# Refining a minibinder against a RICIN domain-containing protein

An isoleucine on a surface loop, next to an aspartate and a histidine, marked one edge of the site on this target, a RICIN domain-containing protein from Pseudonocardiaceae. Beyond it lay several phenylalanines bordered by charged side chains. All structures and binding changes described here came from computer prediction rather than laboratory measurement.

Target sequence: MEFRNALRRVTTWGVTIAAAGTMLITAGTGTAMANTGEEEAPVTALASYTINNANTGNCLTANQIVDHINAVFTNTCVGADSQKWSIAGGKFVNVGTGQCLDHFGDFIATSHCFGDTHEKVKYQRWTADSTPKKWIRNAWFTGSCMHSGGGAVEYVTPRACGSSSSRWTFAPV

Starting binder, 83 residues: MKKLLKFISSPNVRAQTKKKKNGSEVIVLIKKDLPPVTQEEVDSVSGFFSNGDKAIFPISELLSPEGRQRLLDAARDLKYSKK

Folding the sequences together gives this model.
């Protein structure tokens, strides 16, 4: 499967290319994207995920509602880009908004993604364990897990880690 | 507005709206143990302002994602930062 698309995995998707594949493995030996030689991993063509609450199956969803200050919710999964997340380097980037999941201490929202040397990027880094139904924790506010209640539309908030309401599955889209 | 003010306030930080002399509105965040922001301070702000004790933001900042983030960052700094 992936071998058939190895060339595709090595190209960069910073808006120029097509082929992928691993730049570190073979691309470093002169295979380039296209015919020009320089290979760059795709930025926007990488797989994204829905992030489903293990209790309800509902999808982590970003929004831009002013009075809710971009707080995140779980909602029925409908395939919207606001329910798709690109995950790299501990950052969860919403496909629909281009914003990063960000921890504000007593609530969770999306924000402009900080660069890796910015002092506030620490609030935008998350960890998840290796279990099939994962706790998602902030790398700075480590005392809690992402939690969502059992309603059809619920805020996602930090709470004590534990039950299925605090556990999440990642499904490639 | 009620949910916004609730999200950005805390037991040690008050969040409220105030009106400038020219009729435009600002959001004021201030640590609760400090004196209230004076009308003179509110009227003197032409853009957003924040320091370690208070923040004053034109309500028009909420029209953009960048303005909303500046407000959220200032609120977090007042609540959790000791710098």
């Amino acid at each position: 499967m992936e071998f058939r698309n190895a060339l595709r995995r090595v190209t960069t998707w910073g808006v120029t290319i097509a082929a992928a594949g691993t730049m570190l493995i073979t691309a470093g030996t002169g295979t380039a994207m296209a015919n020009t030689g320089e290979e760059e991993a795709p930025v926007t063509a990488l797989a994204s995920y829905t992030i489903n609450n293990a209790n309800t199956g509902n999808c982590l969803t970003a929004n831009q509602i002013v009075d809710h200050i971009n707080a995140v919710f779980t909602n029925t999964c409908v395939g919207a880009d606001s329910q798709k997340w690109s995950i790299a380097g501990g950052k969860f980037v919403n496909v629909g908004t281009g914003q990063c999941l960000d921890h504000f201490g007593d609530f969770i929202a999306t924000s402009h993604c900080f660069g890796d040397t910015h002092e506030k990027v620490k609030y935008q880094r998350w960890t998840a364990d290796s279990t099939p139904k994962k706790w998602i924790r902030n790398a700075w506010f480590t005392g809690s897990c992402m939690h969502s209640g059992g309603g059809a539309v619920e805020y996602v908030t930090p709470r004590a880690c534990g039950s299925s309401s605090s556990r999440w599955t990642f499904a490639p889209v | 507005m009620k949910k916004l003010l609730k999200f950005i306030s805390s037991p040690n930080v008050r969040a409220q709206t105030k009106k400038k002399k020219n009729g435009s509105e600002v959001i004021v965040l201030i640590k609760k143990d400090l004196p209230p922001v004076t009308q003179e301070e509110v009227d003197s702000v032409s853009g957003f302002f924040s320091n370690g004790d208070k923040a004053i933001f034109p309500i028009s900042e909420l029209l953009s994602p960048e303005g909303r983030q500046r407000l959220l960052d200032a609120a977090r700094d007042l609540k959790y930062s000791k710098k």

In the starting model, the binder's first helix lay against the target's Asp67 and Ile69, while its fourth helix crossed Phe104 and Phe107 and formed salt bridges with Asp102, Asp106 and Lys120. Each step made replacements in the best binder so far, called the reference, and they were kept only if the variant ranked better.

## Step 1: Binder positions 69 and 80

Leucine in place of Gln69 and asparagine in place of Tyr80, both in helix 4, came out far behind in the prediction. No reliable bound arrangement emerged. The glutamine had hydrogen-bonded to the backbone of the target's His112, which a leucine side chain cannot do. The tyrosine had rested on the target's Gly105 and Phe141, a surface that asparagine is probably too small to cover.

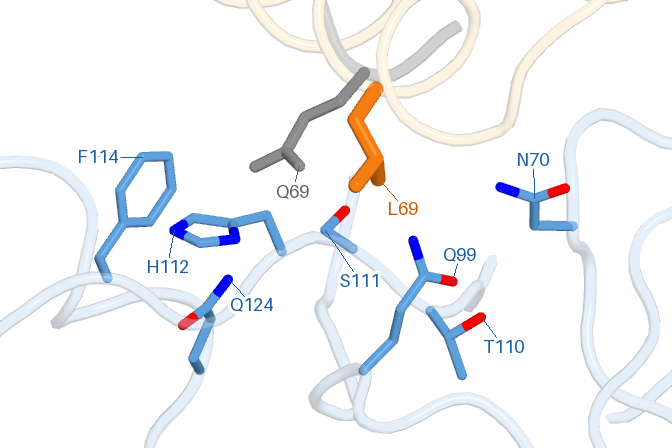
Leucine in place of Gln69, overlaid on the earlier pose near the target's Ser111 and His112, with the old side chain gray, the new one orange and target residues blue. Dashes in these pictures mark polar contacts in a single prediction; the text follows the consensus of the predictions, so the two can differ.

## Step 2: Binder positions 48 and 49

With tyrosines in place of Phe48, in a loop, and Phe49, in strand 3, the binder ranked better and became the reference. Neither position touched the target consistently before or after, so any effect was presumably indirect. Elsewhere, binder Arg76 gained contact with the target's Phe141, and binder Tyr80 hydrogen-bonded to the backbone of the target's Asp106.

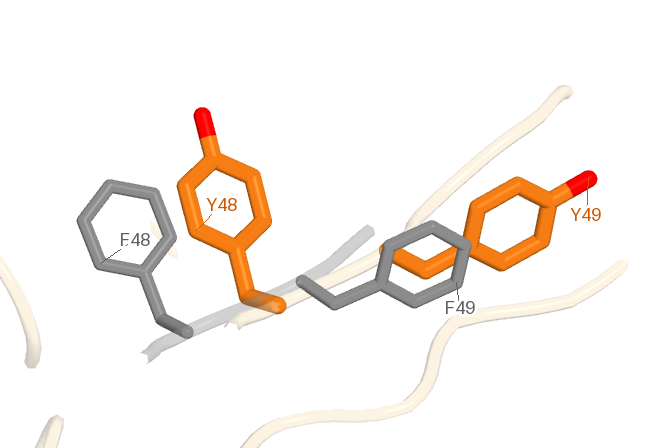
Tyrosines in place of Phe48 and Phe49, with no target residue near enough to draw.

## Step 3: Binder positions 1, 62 and 80

Alanine in place of the terminal Met1, methionine in place of Leu62 in helix 3, and glutamate in place of Tyr80 were strongly disfavored by the calculation. The model could not place this variant with confidence. Met1 had made a backbone hydrogen bond with the target's Asp67, and Leu62 had touched its His68. Glutamate traded a ring for a negative charge near the target's Asp106, a plausible source of repulsion.

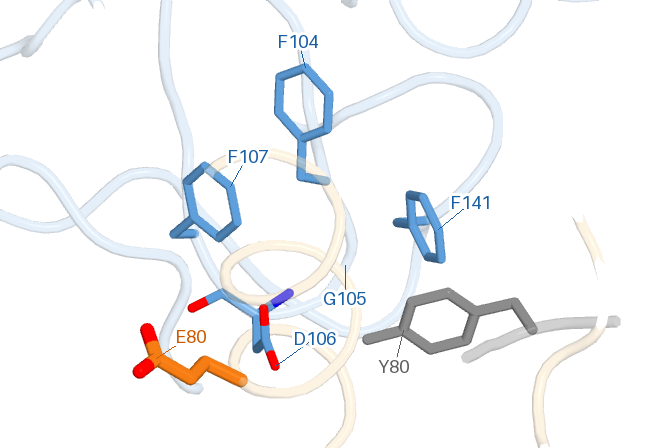
Glutamate in place of Tyr80, overlaid on the earlier pose beside the target's Asp106 and Phe141.

## Step 4: Binder positions 7, 73 and 83

The variant with methionine in place of Phe7 in helix 1, tyrosine in place of Asp73 in helix 4 and glutamate in place of the terminal Lys83 ranked worse. Methionine preserved the contacts with the target's Ile69 and Phe107, and position 83 lost only a glancing touch. Tyrosine removed a like-charge encounter with the target's Asp102 and reached its Phe104, Ser111 and Phe114. However, binder residues 1, 3 and 4 lost their backbone hydrogen bonds with the target's Asp67, which may have outweighed the added packing.

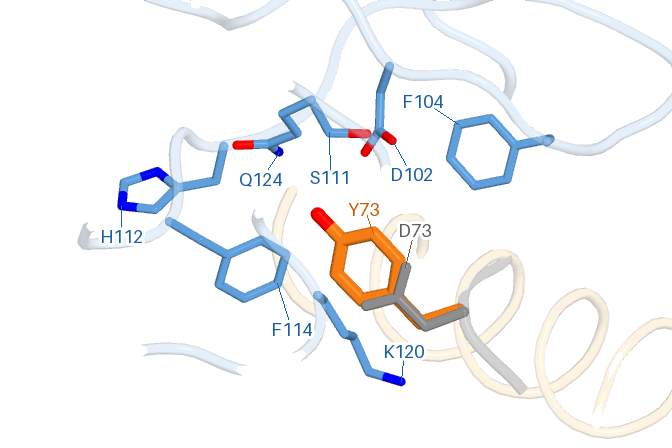
Tyrosine in place of Asp73, among the target's Asp102, Phe104, Phe114 and Lys120.

## Step 5: Binder positions 7, 54 and 75

Glutamine in place of Phe7, valine in place of Lys54 in strand 4 and histidine in place of Ala75 in helix 4 came out ahead in the prediction, and all three were carried forward. Glutamine kept the packing on the target's Ile69 and Phe107, added His68, and used its amide to hydrogen-bond to the Ile69 backbone. Histidine reached the target's Phe107, which alanine had not, while position 54 stayed off the interface.

The binder also shifted. Its earlier hydrogen bonds with the target's Asp67 gave way to one between the backbones of that residue and binder Leu4. Binder Glu41 paired with the target's Arg4, and binder Arg68 bonded to its Gln64. No single replacement could be credited.

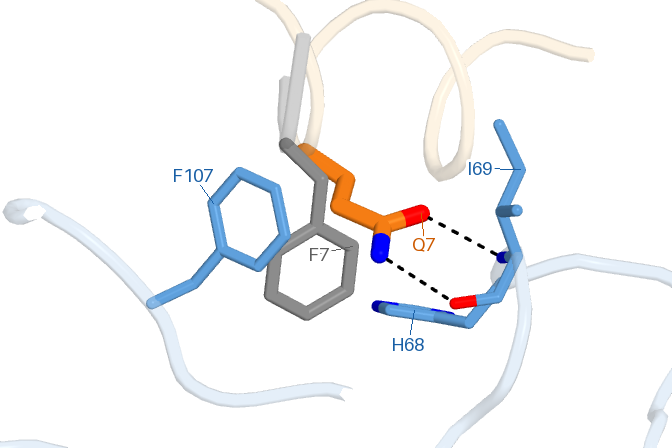
Glutamine in place of Phe7 beside the target's His68, Ile69 and Phe107, with the old binder overlaid on the new pose.

## Step 6: Binder positions 69 and 79

Methionine in place of Gln69, together with leucine in place of Lys79 in helix 4, ranked far worse. The bound pose was uncertain. Lysine had formed a salt bridge with the target's Asp106 and a hydrogen bond to its Phe104 backbone. Neither nonpolar newcomer could supply such bonds, or the glutamine's link to the target's His112.

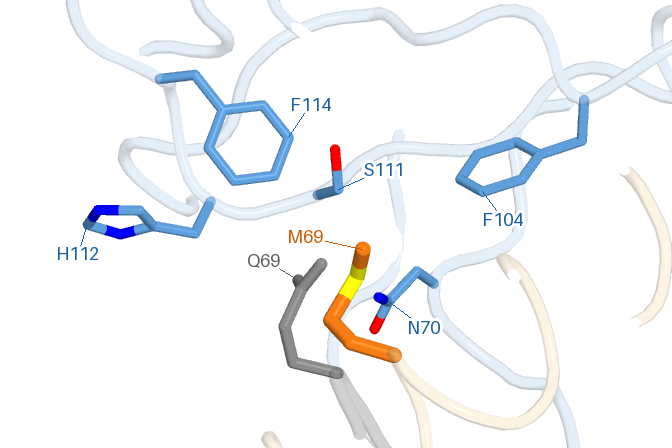
Methionine in place of Gln69, near the target's Ser111, His112 and Phe114.

## Step 7: Binder positions 41, 70 and 79

The calculation disfavored arginine in place of Glu41 in helix 2, tyrosine in place of Arg70 in helix 4 and asparagine in place of Lys79. In a shifted pose, tyrosine removed a positive charge near the target's Arg9 and touched its Phe3. But position 41 lost its salt bridge to the target's Arg4, and the short, neutral asparagine only grazed its Phe104 and Asp106. Those two lost charge pairs may explain the decline, despite a new one between binder Lys3 and the target's Asp67.

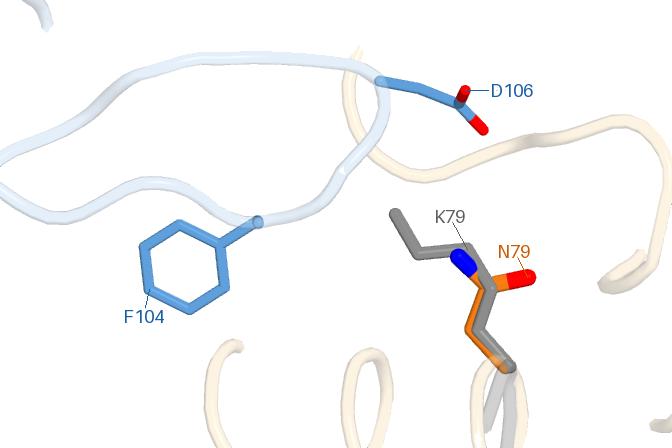
Asparagine in place of Lys79 beside the target's Phe104 and Asp106, with the old binder overlaid on the new pose.

## Step 8: Binder positions 30, 45 and 72

Valine in place of Ile30 in strand 2, alanine in place of Val45 in a loop and aspartate in place of Leu72 in helix 4 fell far behind in the prediction. The first two gave up contacts near the target's N-terminus. Leu72 had nestled among the target's Ile69, Asn70, Phe104 and Phe107, whereas aspartate touched only the phenylalanines. Putting a charge on this oily patch was probably costly. The binder also moved, and its helix 1 lost contacts with the target's Asp67 to Ile69.

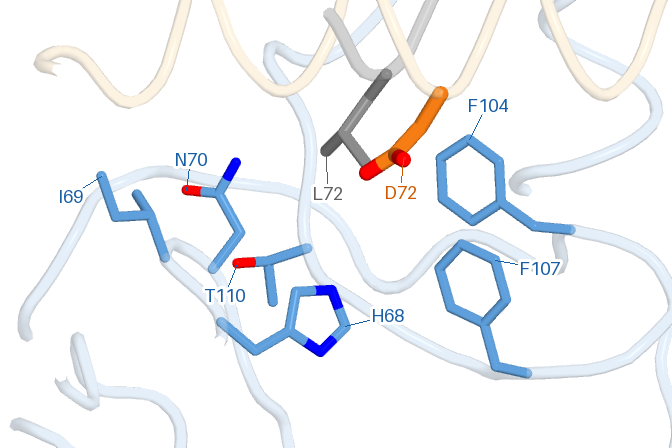
Aspartate in place of Leu72, near the target's Ile69, Phe104 and Phe107.

## Step 9: Binder positions 41 and 49

Isoleucine in place of Glu41 and serine in place of Tyr49 ranked worse. In this reference, the tyrosine lay against the target's Phe3 and Leu7, and the glutamate paired with its Arg4. Without the ring and the charge, neither position held a steady contact. The pose shifted, and binder Tyr80 lost its hydrogen bond to the target's Phe104 backbone.

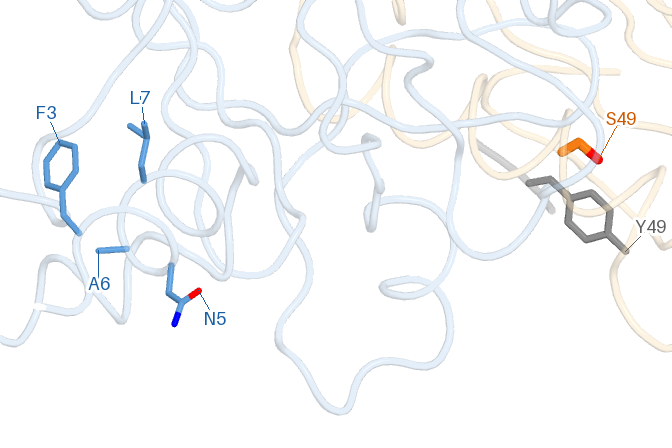
Serine in place of Tyr49, near the target's Phe3 and Leu7.

## Step 10: Binder positions 40, 76 and 80

A variant with valine in place of Glu40 in helix 2, glutamate in place of Arg76 in helix 4 and isoleucine in place of Tyr80 was heavily disfavored by the calculation. It had no dependable pose. Glu40 had merely touched the target's Met1, but Arg76 had paired with its Asp102, bonded to its His103 backbone and packed on Phe104 and Tyr123. Reversing that charge likely turned attraction into repulsion, while isoleucine removed the tyrosine's ring and hydroxyl.

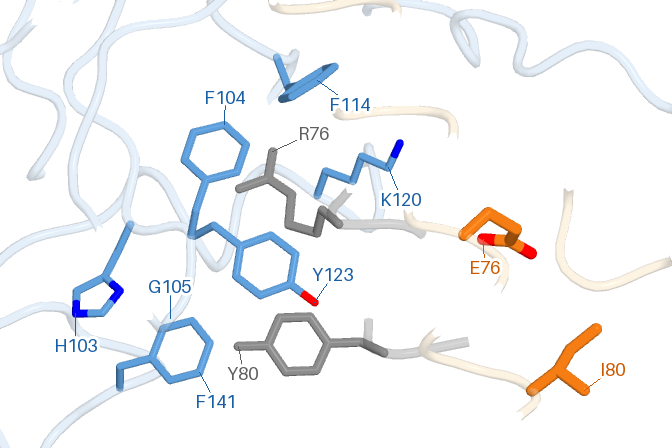
Glutamate in place of Arg76 and isoleucine in place of Tyr80, overlaid on the earlier pose near the target's Phe104, Tyr123 and Phe141.

## Step 11: Binder positions 51 and 68

Aspartate in place of Asn51 in strand 3 and glutamine in place of Arg68 in helix 4 came out behind in the prediction. Position 51 remained marginal. The shorter glutamine still hydrogen-bonded to the target's Gln64 and touched its Ile69, but no longer packed on Gln64. As the pose shifted, binder Asp73 lost its salt bridge to the target's Lys120 and binder Tyr80 lost its backbone partner. New contacts elsewhere apparently did not compensate.

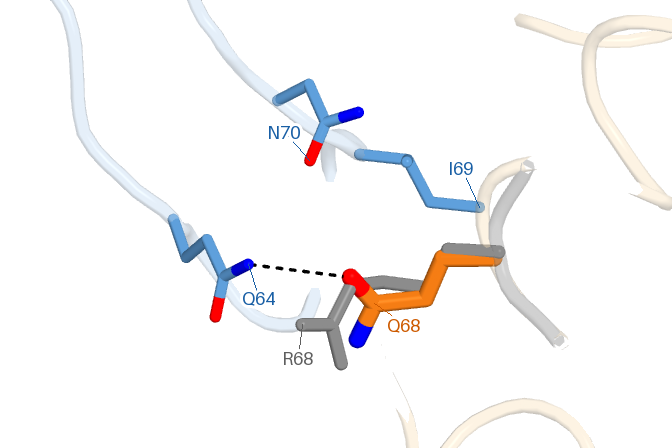
Glutamine in place of Arg68 near the target's Gln64 and Ile69, with the old binder overlaid on the new pose.

## Step 12: Binder positions 40 and 71

With aspartate in place of Glu40 and proline in place of Leu71 in helix 4, the design ranked much worse. Aspartate lost the contact with the target's Met1, while proline still touched its Ile69. Proline lacks the backbone hydrogen that a helix needs, so it may have distorted helix 4. In keeping with that, the binder moved, and its Lys79 and Tyr80 both lost their bonds to the target's Phe104 backbone.

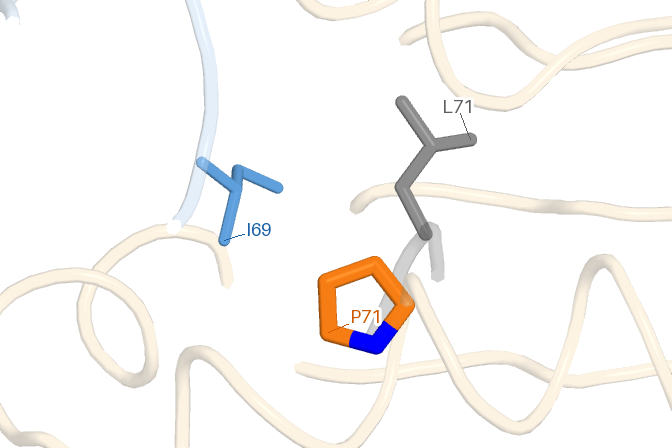
Proline in place of Leu71, beside the target's Ile69.

## Step 13: Binder positions 69 and 77

Glycine in place of Gln69 and glutamate in place of Asp77, also in helix 4, finished well behind in the prediction. Glycine, which has no side chain and tends to loosen helices, lost the bond to the target's His112. Glutamate kept the negative charge and touched the target's Lys120, but formed no salt bridge. In the altered pose, binder His75 also left the target's Phe107.

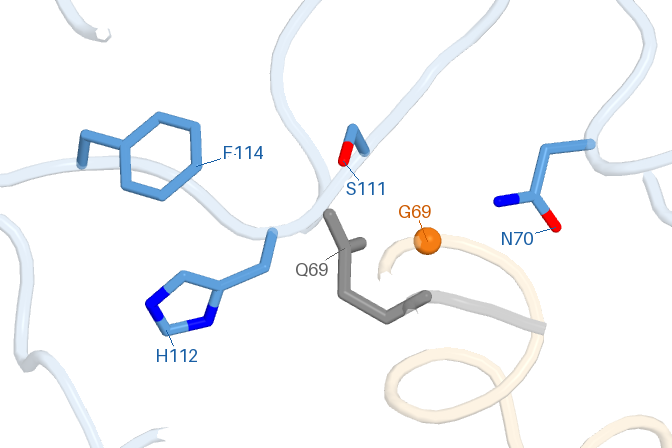
Glycine in place of Gln69, near the target's Asn70, Ser111 and His112.

## Step 14: Binder positions 7 and 41

Tryptophan in place of Gln7 and alanine in place of Glu41 ranked far worse. No convincing complex was predicted. The bulky ring may have been unable to reproduce glutamine's hydrogen bond to the target's Ile69 backbone, and alanine could not pair with its Arg4.

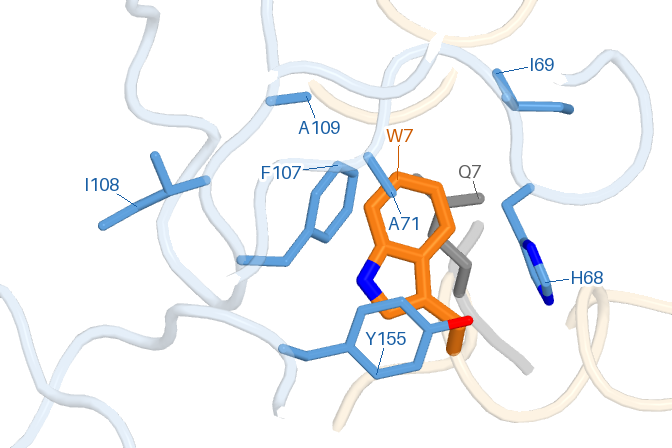
Tryptophan in place of Gln7, near the target's His68, Ile69 and Phe107.

## Step 15: Binder positions 4 and 71

Isoleucine in place of Leu4 in helix 1 and alanine in place of Leu71 were favored by the calculation, giving a new reference. Leucine at position 4 had packed on the target's Ile69 and shared a backbone hydrogen bond with its Asp67. Isoleucine gave up that bond but packed along Asp67, His68 and Ile69. Alanine, which suits helices, only brushed the target's Ile69 and perhaps left room for the accompanying shift in pose. Binder Lys3 gained a salt bridge with the target's Asp67.

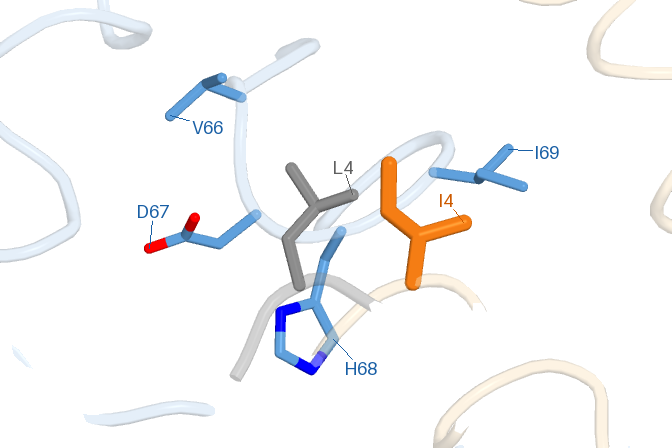
Isoleucine in place of Leu4, against the target's Asp67, His68 and Ile69.

## Step 16: Binder positions 73 and 80

The prediction put histidine in place of Asp73 and threonine in place of Tyr80 far behind. The variant could not be placed reliably. Histidine removed a negative charge that had paired with the target's Lys120. Threonine was probably too short to reach both its Phe141 ring and its Phe104 backbone.

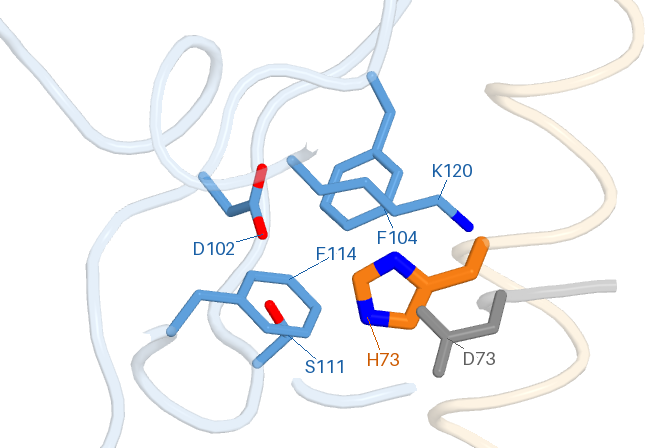
Histidine in place of Asp73, near the target's Asp102, Phe104 and Lys120.

## Step 17: Binder positions 4 and 68

Methionine in place of Ile4 and lysine in place of Arg68 ranked far worse. The model settled on no trustworthy pose. Arginine had hydrogen-bonded to both Gln64 and Asn70 of the target, a span that lysine's single amino group may not manage. The flexible methionine may also have fitted the target's loop less snugly than isoleucine.

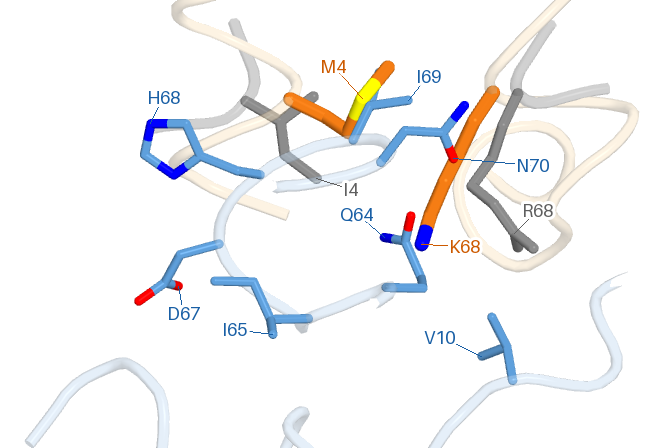
Lysine in place of Arg68 and methionine in place of Ile4, overlaid on the earlier pose near the target's Gln64, Asp67, Ile69 and Asn70.

## The final design

The best binder was the one from step 15, which combined Ile4, Gln7, Tyr48, Tyr49, Val54, Ala71 and His75. It ranked far better than the start, and its interface was predicted with confidence.

Final sequence: MKKILKQISSPNVRAQTKKKKNGSEVIVLIKKDLPPVTQEEVDSVSGYYSNGDVAIFPISELLSPEGRQRALDAHRDLKYSKK

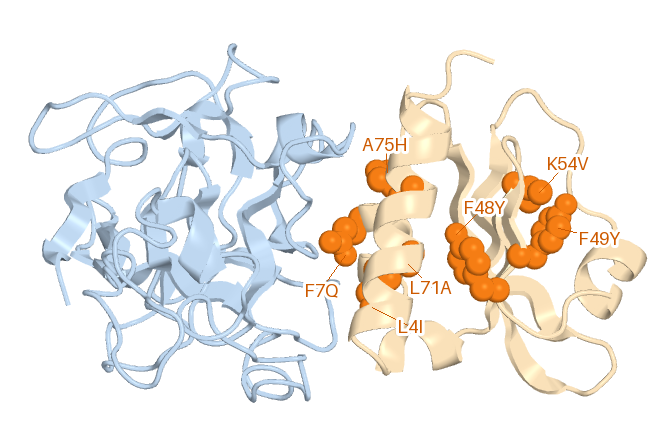
The whole final complex, with the target pale blue, the binder pale orange and the side chains that differ from the start shown as orange spheres.

## What the predictions favored

Because every step combined replacements, preferences at single positions were inferences. Helix 4 carried most of the modelled interface. At its center, the predictions favored nonpolar Leu72 against the target's Ile69, Phe104 and Phe107, with binder His75 also on Phe107. Around these they favored complementary charges: binder Arg76 for the target's Asp102, binder Lys79 for its Asp106, and binder Asp73 and Asp77 for its Lys120.

They also favored side chains able to both pack and hydrogen-bond: binder Arg68 at the target's Gln64 and Asn70, binder Gln69 at its His112, and binder Tyr80 at its Phe104 and Phe141. In helix 1, binder Ile4 and Gln7 suited the target's loop around Ile69, with binder Lys3 facing Asp67. A small alanine was accepted at binder position 71. Contacts with the target's N-terminal residues were not part of the final interface, making them a less certain guide.

The predictions argued against a charge at binder position 72, proline or glycine at the helix 4 positions tried, and removing or reversing paired charges. Every variant that replaced binder Gln69 or Tyr80 ranked far worse, and even arginine to lysine or aspartate to glutamate appeared only in strongly disfavored designs.